# Designing a minibinder for a Moraxella winged helix-turn-helix protein

The target is a winged helix-turn-helix domain-containing protein from Moraxella.

Target sequence: MTQNQQILDYLMAGNTITPLEALERFGCFSLAARVYELKNTHGKPIQSKLIELPNGKRCAQYWLDRDYIAITSLKDQMGVNGVKSV

Starting binder: QSRAELIERFKELGRQADPDVSRFAEQASEDDDEENPYYFYDSNGNPIMGLRESGNDFTLKFAADPNGEFEYAAVTLSPEELARVIDRALAR

This is the structural model for those sequences.
């Protein structure tokens, strides 16, 4: 399973993800690159914001919108999506 | 686990994550006045992750998105926390 697919599955489950979480969970050294590919090559509408860490620095946090997850999950159950490996 | 061993384990983790990422450059920290930084690069030569020593701890720097839309993110981890991150990443 690719890191793109692992990250996509994690976001589709309703989770958010940060770079440290991606490293720890998937061994992903560049979450930004994986998100870029998911957005631009695979058309996934991943949202993002900067969050403030306890040390005063900021990091990205990414997620998929709840409505997108619900609609896409329903389509997958009904077989109307031509789901492709990412 | 010694600090040097921990750094070597982290470098090995980077190579497993992306075979072309095994390259790293050890450079003096011109901008930070800290211990020598360790950088990881993708197959296109873009920096994707930095590791440096920060006093008794380590700092991981994560690259912003490729288009520079987000700033660098940095987290500070104790040696114990970094070891746990490596262990969990390898166990997946």
């Amino acid at each position: 399973m690719t890191q793109n697919q692992q990250i996509l599955d994690y976001l589709m489950a309703g989770n958010t993800i940060t770079p440290l979480e991606a490293l720890e969970r998937f061994g992903c050294f560049s979450l930004a690159a994986r998100v870029y590919e998911l957005k631009n090559t695979h058309g996934k509408p991943i949202q993002s914001k900067l969050i403030e860490l306890p040390n005063g620095k900021r990091c990205a946090q990414y997620w998929l919108d709840r409505d997108y997850i619900a609609i896409t999950s329903l389509k997958d159950q009904m077989g109307v999506n031509g789901v492709k490996s990412v | 686990q010694s600090r040097a061993e921990l750094i070597e384990r982290f470098k090995e983790l980077g190579r497993q994550a992306d075979p072309d990422v095994s390259r790293f450059a050890e450079q003096a920290s011109e901008d930070d006045d800290e211990e020598n930084p360790y950088y990881f690069y993708d197959s296109n030569g873009n920096p994707i992750m930095g590791l440096r020593e920060s006093g008794n701890d380590f700092t991981l720097k994560f690259a912003a998105d490729p288009n520079g839309e987000f700033e660098y993110a940095a987290v500070t981890l104790s040696p114990e926390e970094l070891a746990r991150v490596i262990d969990r990443a390898l166990a997946r």

All structures and binding effects described here are computed, not measured.

## The target's F29 loop and the strand at A60

Can the binder changes A17->Q/M49->N/A73->S be regarded as beneficial for engaging the target?

Prediction: No, they are detrimental, and the starting design remains the parent, the base for the next candidate. S73 adds a hydrogen bond to the backbone of target A60, and Q17 reaches target G27. N49 bonds to the backbone of target F29 but gives up methionine's contact with target L23, a nonpolar loss that may outweigh the gains.

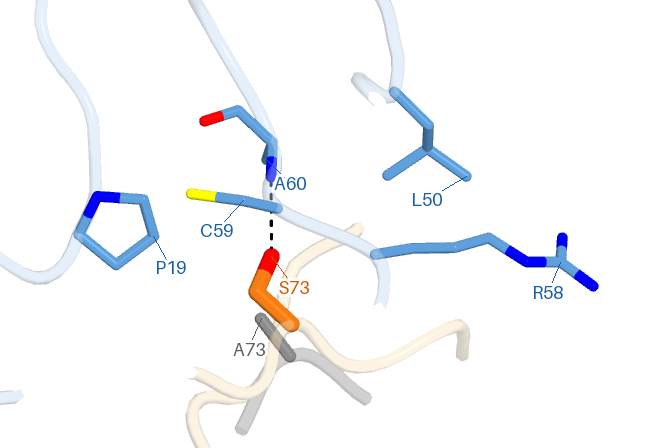
A73->S near target C59 and A60, with the old side chain gray, the new one orange and target residues blue. Only one of the repeated predictions is pictured each time, with dashes for its possible hydrogen bonds; only those that persist from model to model count as bonds in the text.

Is A17->R/A73->S predicted to strengthen or weaken binding?

Prediction: It is expected to strengthen binding, and this candidate becomes the parent. The S73 hydroxyl again bonds to target A60, binder A74 pairs backbones with target R58, and R17 grazes target Q3, F26 and G27. The previous candidate also has S73, so the advantage over it lies in arginine at 17, the retained M49, or both.

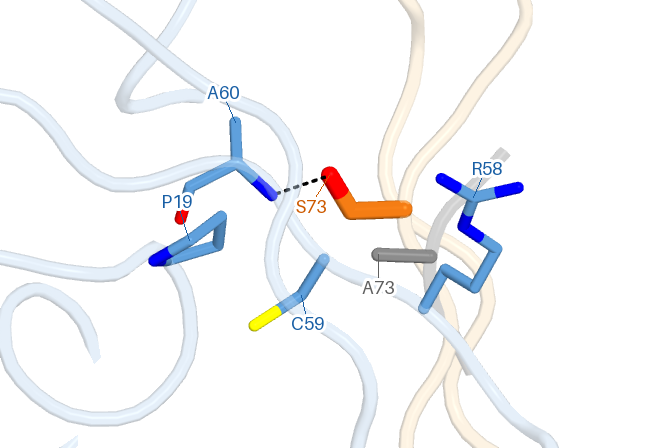
A73->S beside target R58, C59 and A60.

Should I expect V21->M/L60->F/F62->I to leave binding intact, or change it?

Prediction: Expect a large change for the worse, with no reliable model of the complex. In the parent, F62 rests on target P19, while V21 and L60 lightly touch the target's nonpolar patch of L20, L23 and F29. Enlarging two side chains while shrinking a third may spoil that fit.

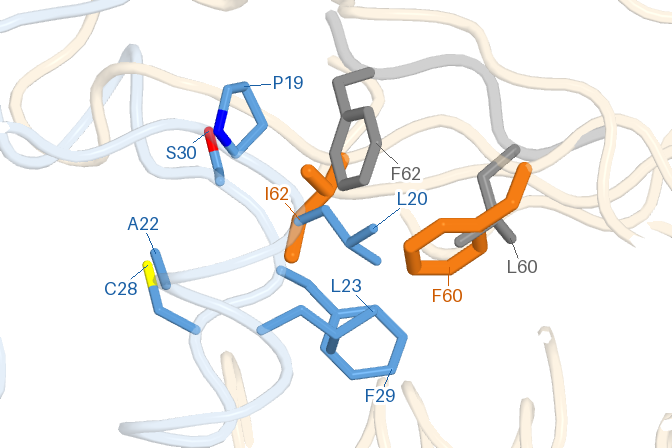
F62->I and L60->F, overlaid on the parent's pose, near target P19, L20 and L23.

## The rim around target R25, R34 and Q3

D65->S/R92->M: keep or toss?

Prediction: Either; predicted binding is about the same, and the parent stays. M92 loses arginine's hydrogen bond to the backbone of target R25 but still lies against that residue. Binder position 65 only skims the target in either form.

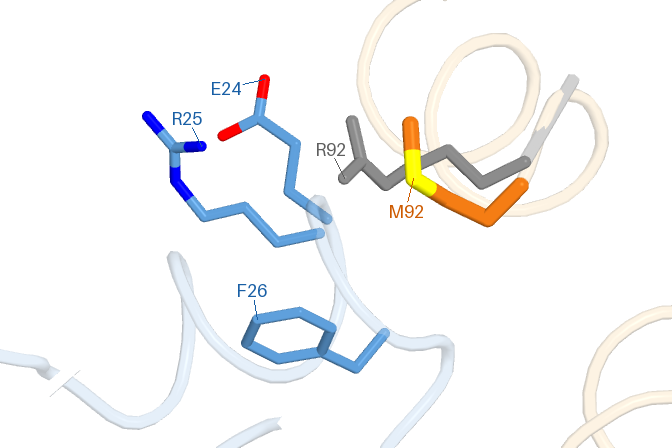
R92->M beside target E24, R25 and F26.

Can F10->M/D20->N/S29->A be considered helpful for engaging the target?

Prediction: Yes, and all three changes pass into the new parent. Flexible M10 takes over phenylalanine's contact with target F29, N20 gives up a salt bridge to target R34, and binder position 29 makes no lasting contact. These contacts do not explain the gain.

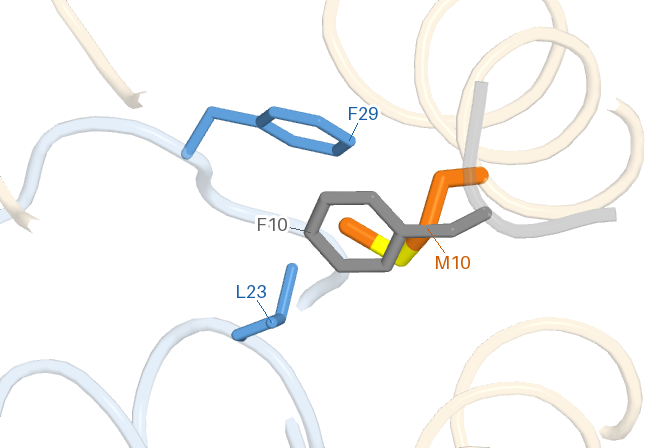
F10->M near target L23 and F29.

Is N20->W/D65->M/A74->Q expected to tighten or loosen binding?

Prediction: Neither; modelled binding stays about level, so the parent is retained. W20 lies against target R34, M65 against target Y36 and Q74 against target K57. Extra contact from larger side chains brings no net benefit here.

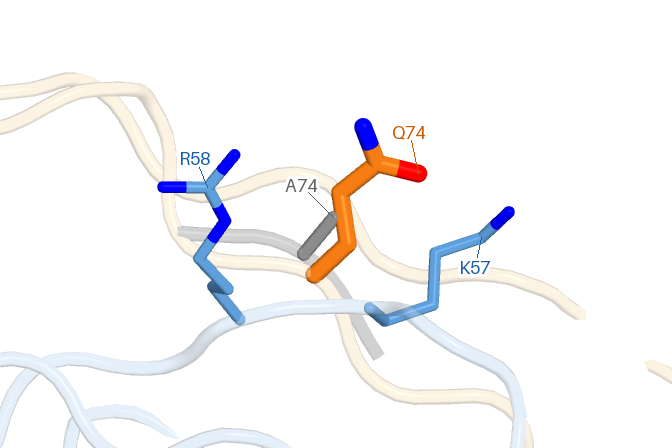
A74->Q beside target K57 and R58.

Should I expect R17->Q/N20->D/Q27->R to preserve binding, or alter it?

Prediction: Expect it to alter binding for the worse. Q17 keeps arginine's contacts with target Q3 and G27, D20 restores the salt bridge to target R34, and binder R27 has no steady partner. The cause is unclear, but an added salt bridge evidently does not guarantee improvement.

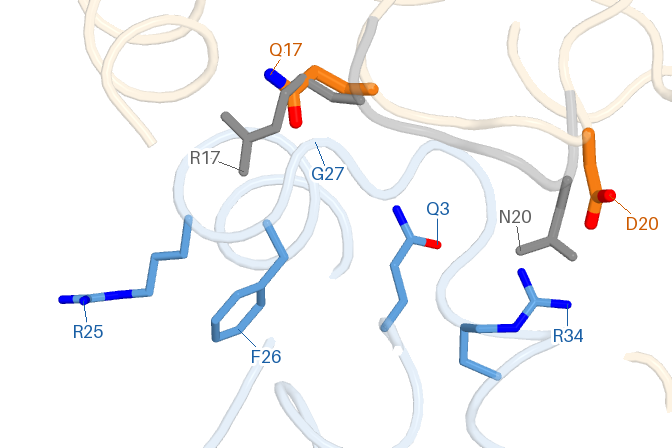
R17->Q and N20->D with target Q3, G27 and R34.

R17->V/I48->A: keep or toss, as far as binding goes?

Prediction: Either; computed binding hardly moves, and the parent stands. V17 loses the backbone hydrogen bond to target Q3, and A48 leaves target S30 while still touching target F29. Binder D18 and N20 now bond to target Q3, which may compensate.

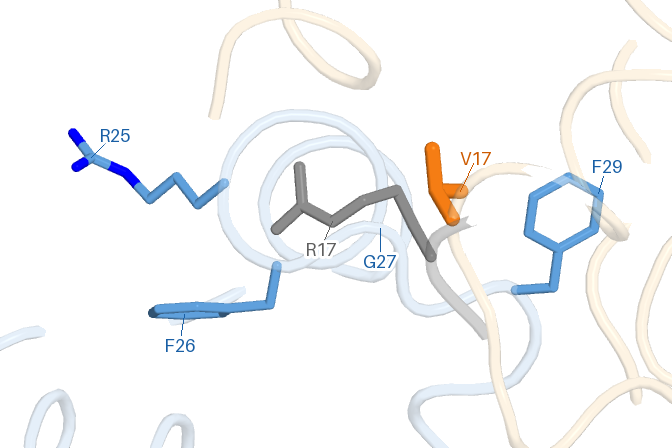
R17->V near target F26, G27 and F29.

## The target helix at L20 to E24 and its adjoining loop

Can F62->L/V85->N be regarded as beneficial?

Prediction: No, the pair is strongly detrimental, and no dependable bound arrangement emerges. The parent's F62 and V85 together cover target P19, L20, L23 and E24. Removing an aromatic ring and putting a polar amide against leucines probably suits this largely hydrophobic surface poorly.

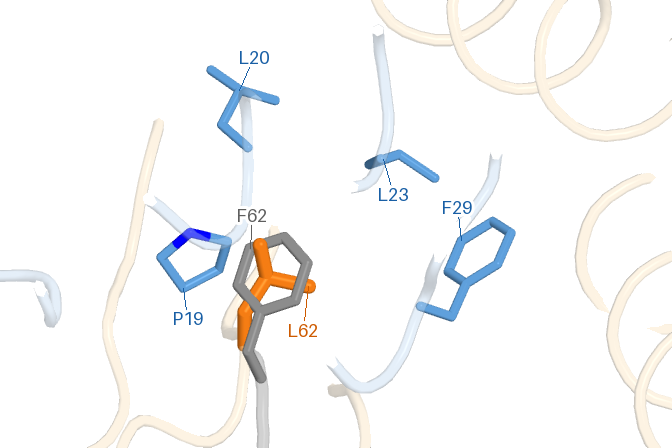
F62->L near target P19, L20 and L23.

Is D18->Q/N20->F/N67->V predicted to make binding stronger or weaker?

Prediction: Weaker binding is expected. The backbone partner of binder position 18 shifts from target F29 to G27, and binder R92 stops packing against target R25. F20 gains contact with target R34 and V67 stays on target Y36, apparently without making up the difference.

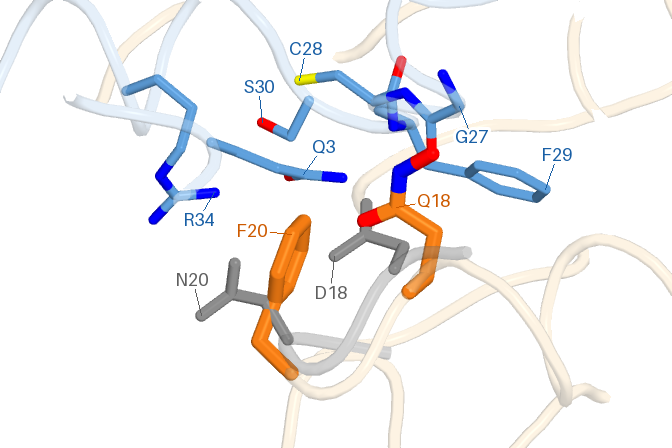
D18->Q and N20->F with target G27, F29 and R34.

Should I expect F62->Y/S73->Q/R88->E to leave binding as it is, or shift it?

Prediction: Expect a shift for the worse. E88 replaces a salt bridge to target E24 with a pairing of negative charges, a likely penalty. Y62 keeps target P19 but loses target L23. Q73 preserves the bond to target A60 and also reaches target L50.

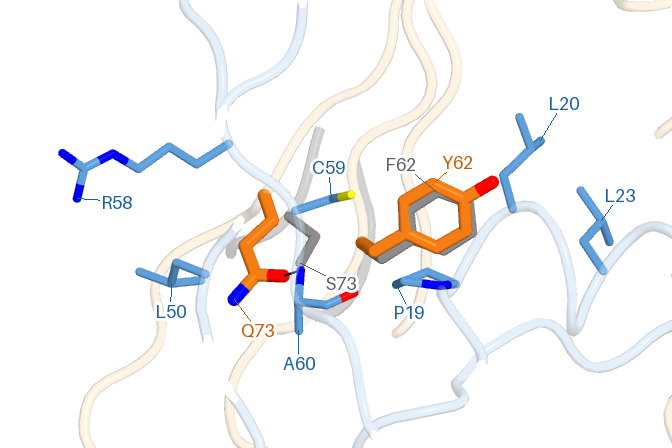
S73->Q and F62->Y with target P19, L23, L50 and A60.

V21->W/T76->H/A89->H: keep or toss?

Prediction: Toss; predicted binding worsens greatly. H89 spreads over target E24 through G27, but W21 loses target F29 and H76 only brushes target N55. Binder S73 and A74 also lose their bonds to the backbones of target A60 and R58, suggesting that the strand pairing is disturbed.

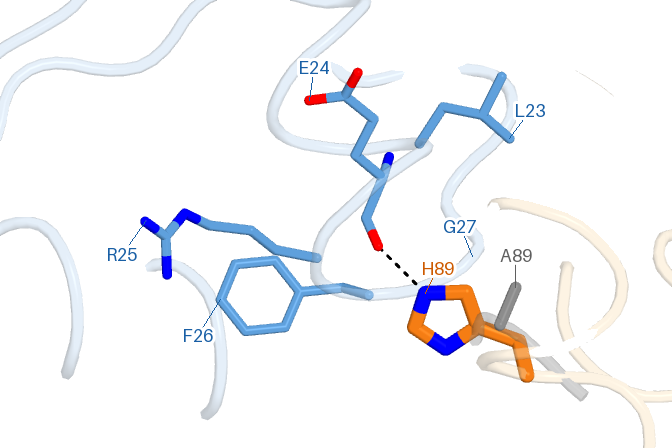
A89->H near target E24 through G27, with the parent overlaid on the new pose.

Can D18->Y/R92->E be counted as a benefit to target engagement?

Prediction: No, it is highly detrimental. Y18 retains the hydrogen bond and packing with target F29, but binder V21 loses that ring, perhaps displaced by the bulky tyrosine. E92 removes a like-charge pairing with target R25, yet forms no salt bridge.

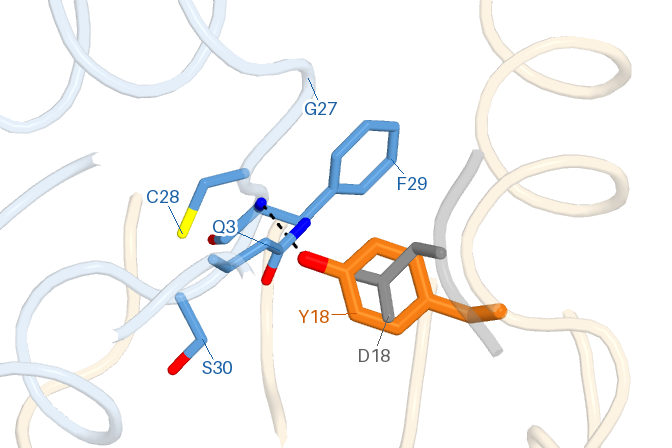
D18->Y near target G27 and F29, with the parent overlaid on the new pose.

Is G14->V/D65->V/A89->H predicted to strengthen or weaken binding?

Prediction: It is expected to weaken binding severely, and the binder cannot be placed with confidence. The parent's G14 sits in the first helix close to target F29, where valine may not fit. H89, replacing an alanine against target E24, appears in a second large setback, and V65 cannot be cleared either.

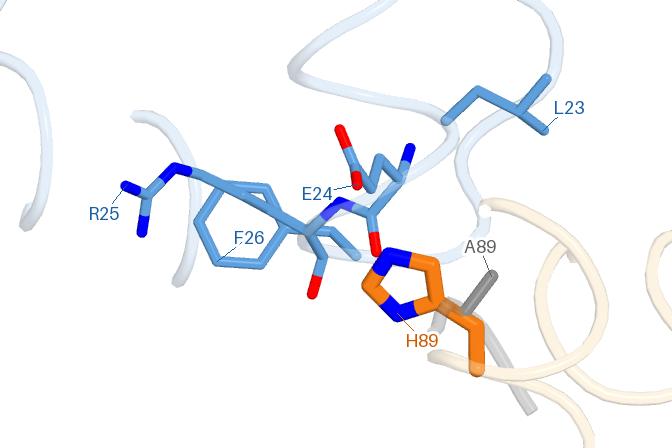
A89->H, overlaid on the parent's pose, near target E24, R25 and F26.

## Target K57, F29 and their neighbours

Should I expect F40->L/T76->V/R88->K to leave binding intact, or change it?

Prediction: Expect a change for the worse. K88 keeps the positive charge but loses the salt bridge to target E24, so arginine's reach and forked tip may matter. L40 still meets target F29, though without an aromatic ring, and V76 settles against target N55 and K57.

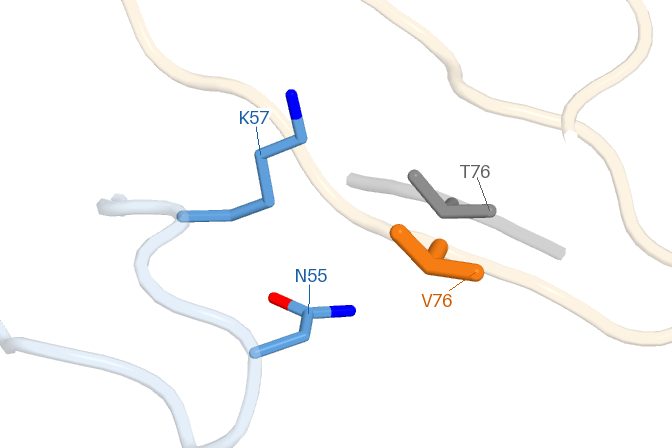
T76->V beside target N55 and K57.

L13->W/R17->T/P66->L: keep or discard?

Prediction: Discard; modelled binding falls sharply. W13 touches target L23 as well as F29, T17 loses the bond to target Q3, and L66 stays on target Y36. The V17 candidate tolerates losing that same bond, so the contacts give no clear explanation. Tryptophan's bulk or the loss of proline's rigidity may contribute.

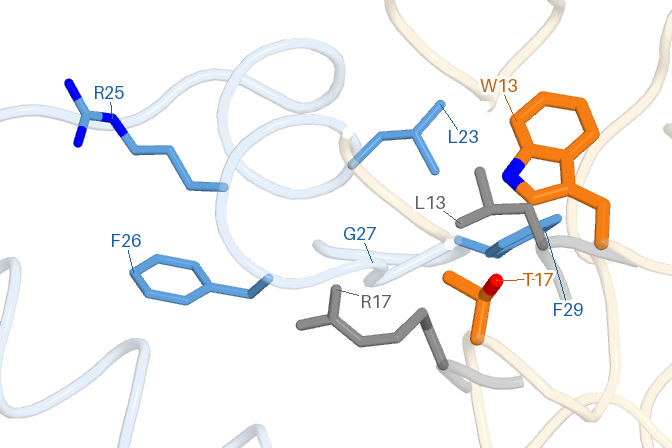
R17->T and L13->W with target L23, G27 and F29.

Can D18->Y/F62->Y/S73->Q be regarded as beneficial for engaging the target?

Prediction: No, the combination is very detrimental. Y18 and Q73 keep their bonds to the target backbone, but Y62 loses target L23 and binder R17 loses target Q3. As in the other Y18 candidate, binder V21 comes off target F29, adding to the suspicion that tyrosine crowds this spot.

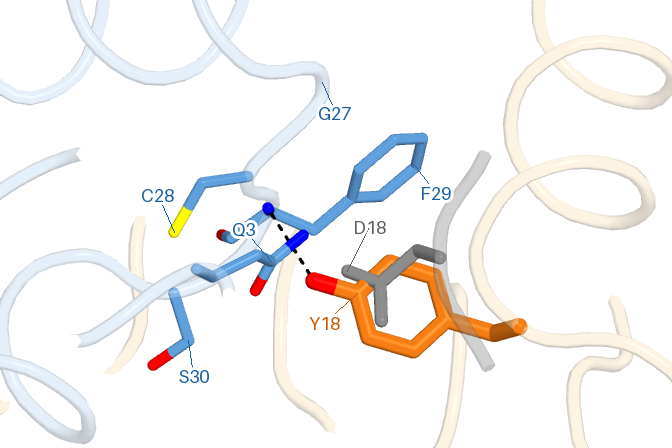
D18->Y near target Q3 and F29, with the parent overlaid on the new pose.

Is Q27->E/S54->E/A74->E expected to strengthen or weaken binding?

Prediction: Stronger binding is expected, and these changes are kept. E54 forms a salt bridge with target K57, while E74 lies along that lysine and preserves the backbone bond to target R58. Binder E27 has no lasting contact. Added negative charge near the lysine plausibly helps, even though binder R52 is now close to it too.

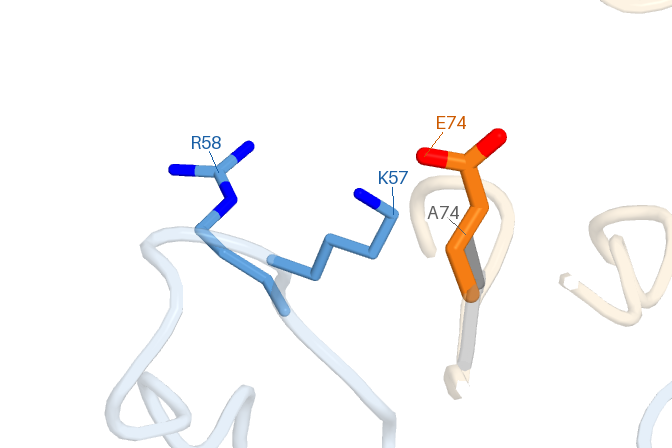
A74->E beside target K57 and R58.

## The whole interface

This last candidate is the best design, and it is predicted to bind far better than the start, with a confidently modelled interface. It carries F10->M/A17->R/D20->N/Q27->E/S29->A/S54->E/A73->S/A74->E.

Final binder: QSRAELIERMKELGRQRDPNVSRFAEEAAEDDDEENPYYFYDSNGNPIMGLREEGNDFTLKFAADPNGEFEYSEVTLSPEELARVIDRALAR

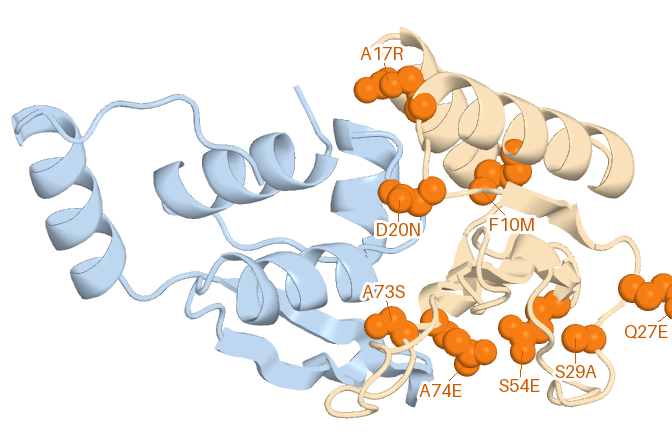
The final complex, with the target pale blue, the binder pale orange and side chains that differ from the start as orange spheres.

The predictions favor a snug, mostly nonpolar pocket for target F29, built from binder M10, L13, V21, F40, I48 and M49, with G14 leaving room and D18 bonding to the target backbone. They also favor hydrophobic cover for target P19, L20 and L23, supplied chiefly by binder F62, V75, L77 and V85.

Around that core, the favored design sets the small hydroxyl of S73 by the backbone of target A60 and pairs its own backbone at 74 with target R58. Acidic side chains at binder 54 and 74 face target K57, and arginine at 88 faces target E24.

Because the changes come in groups, individual blame is uncertain. Still, the predictions argue against added bulk at binder positions 13, 14, 18, 21 and 89, polar replacements for M49 or V85, and substituting F62 or R88.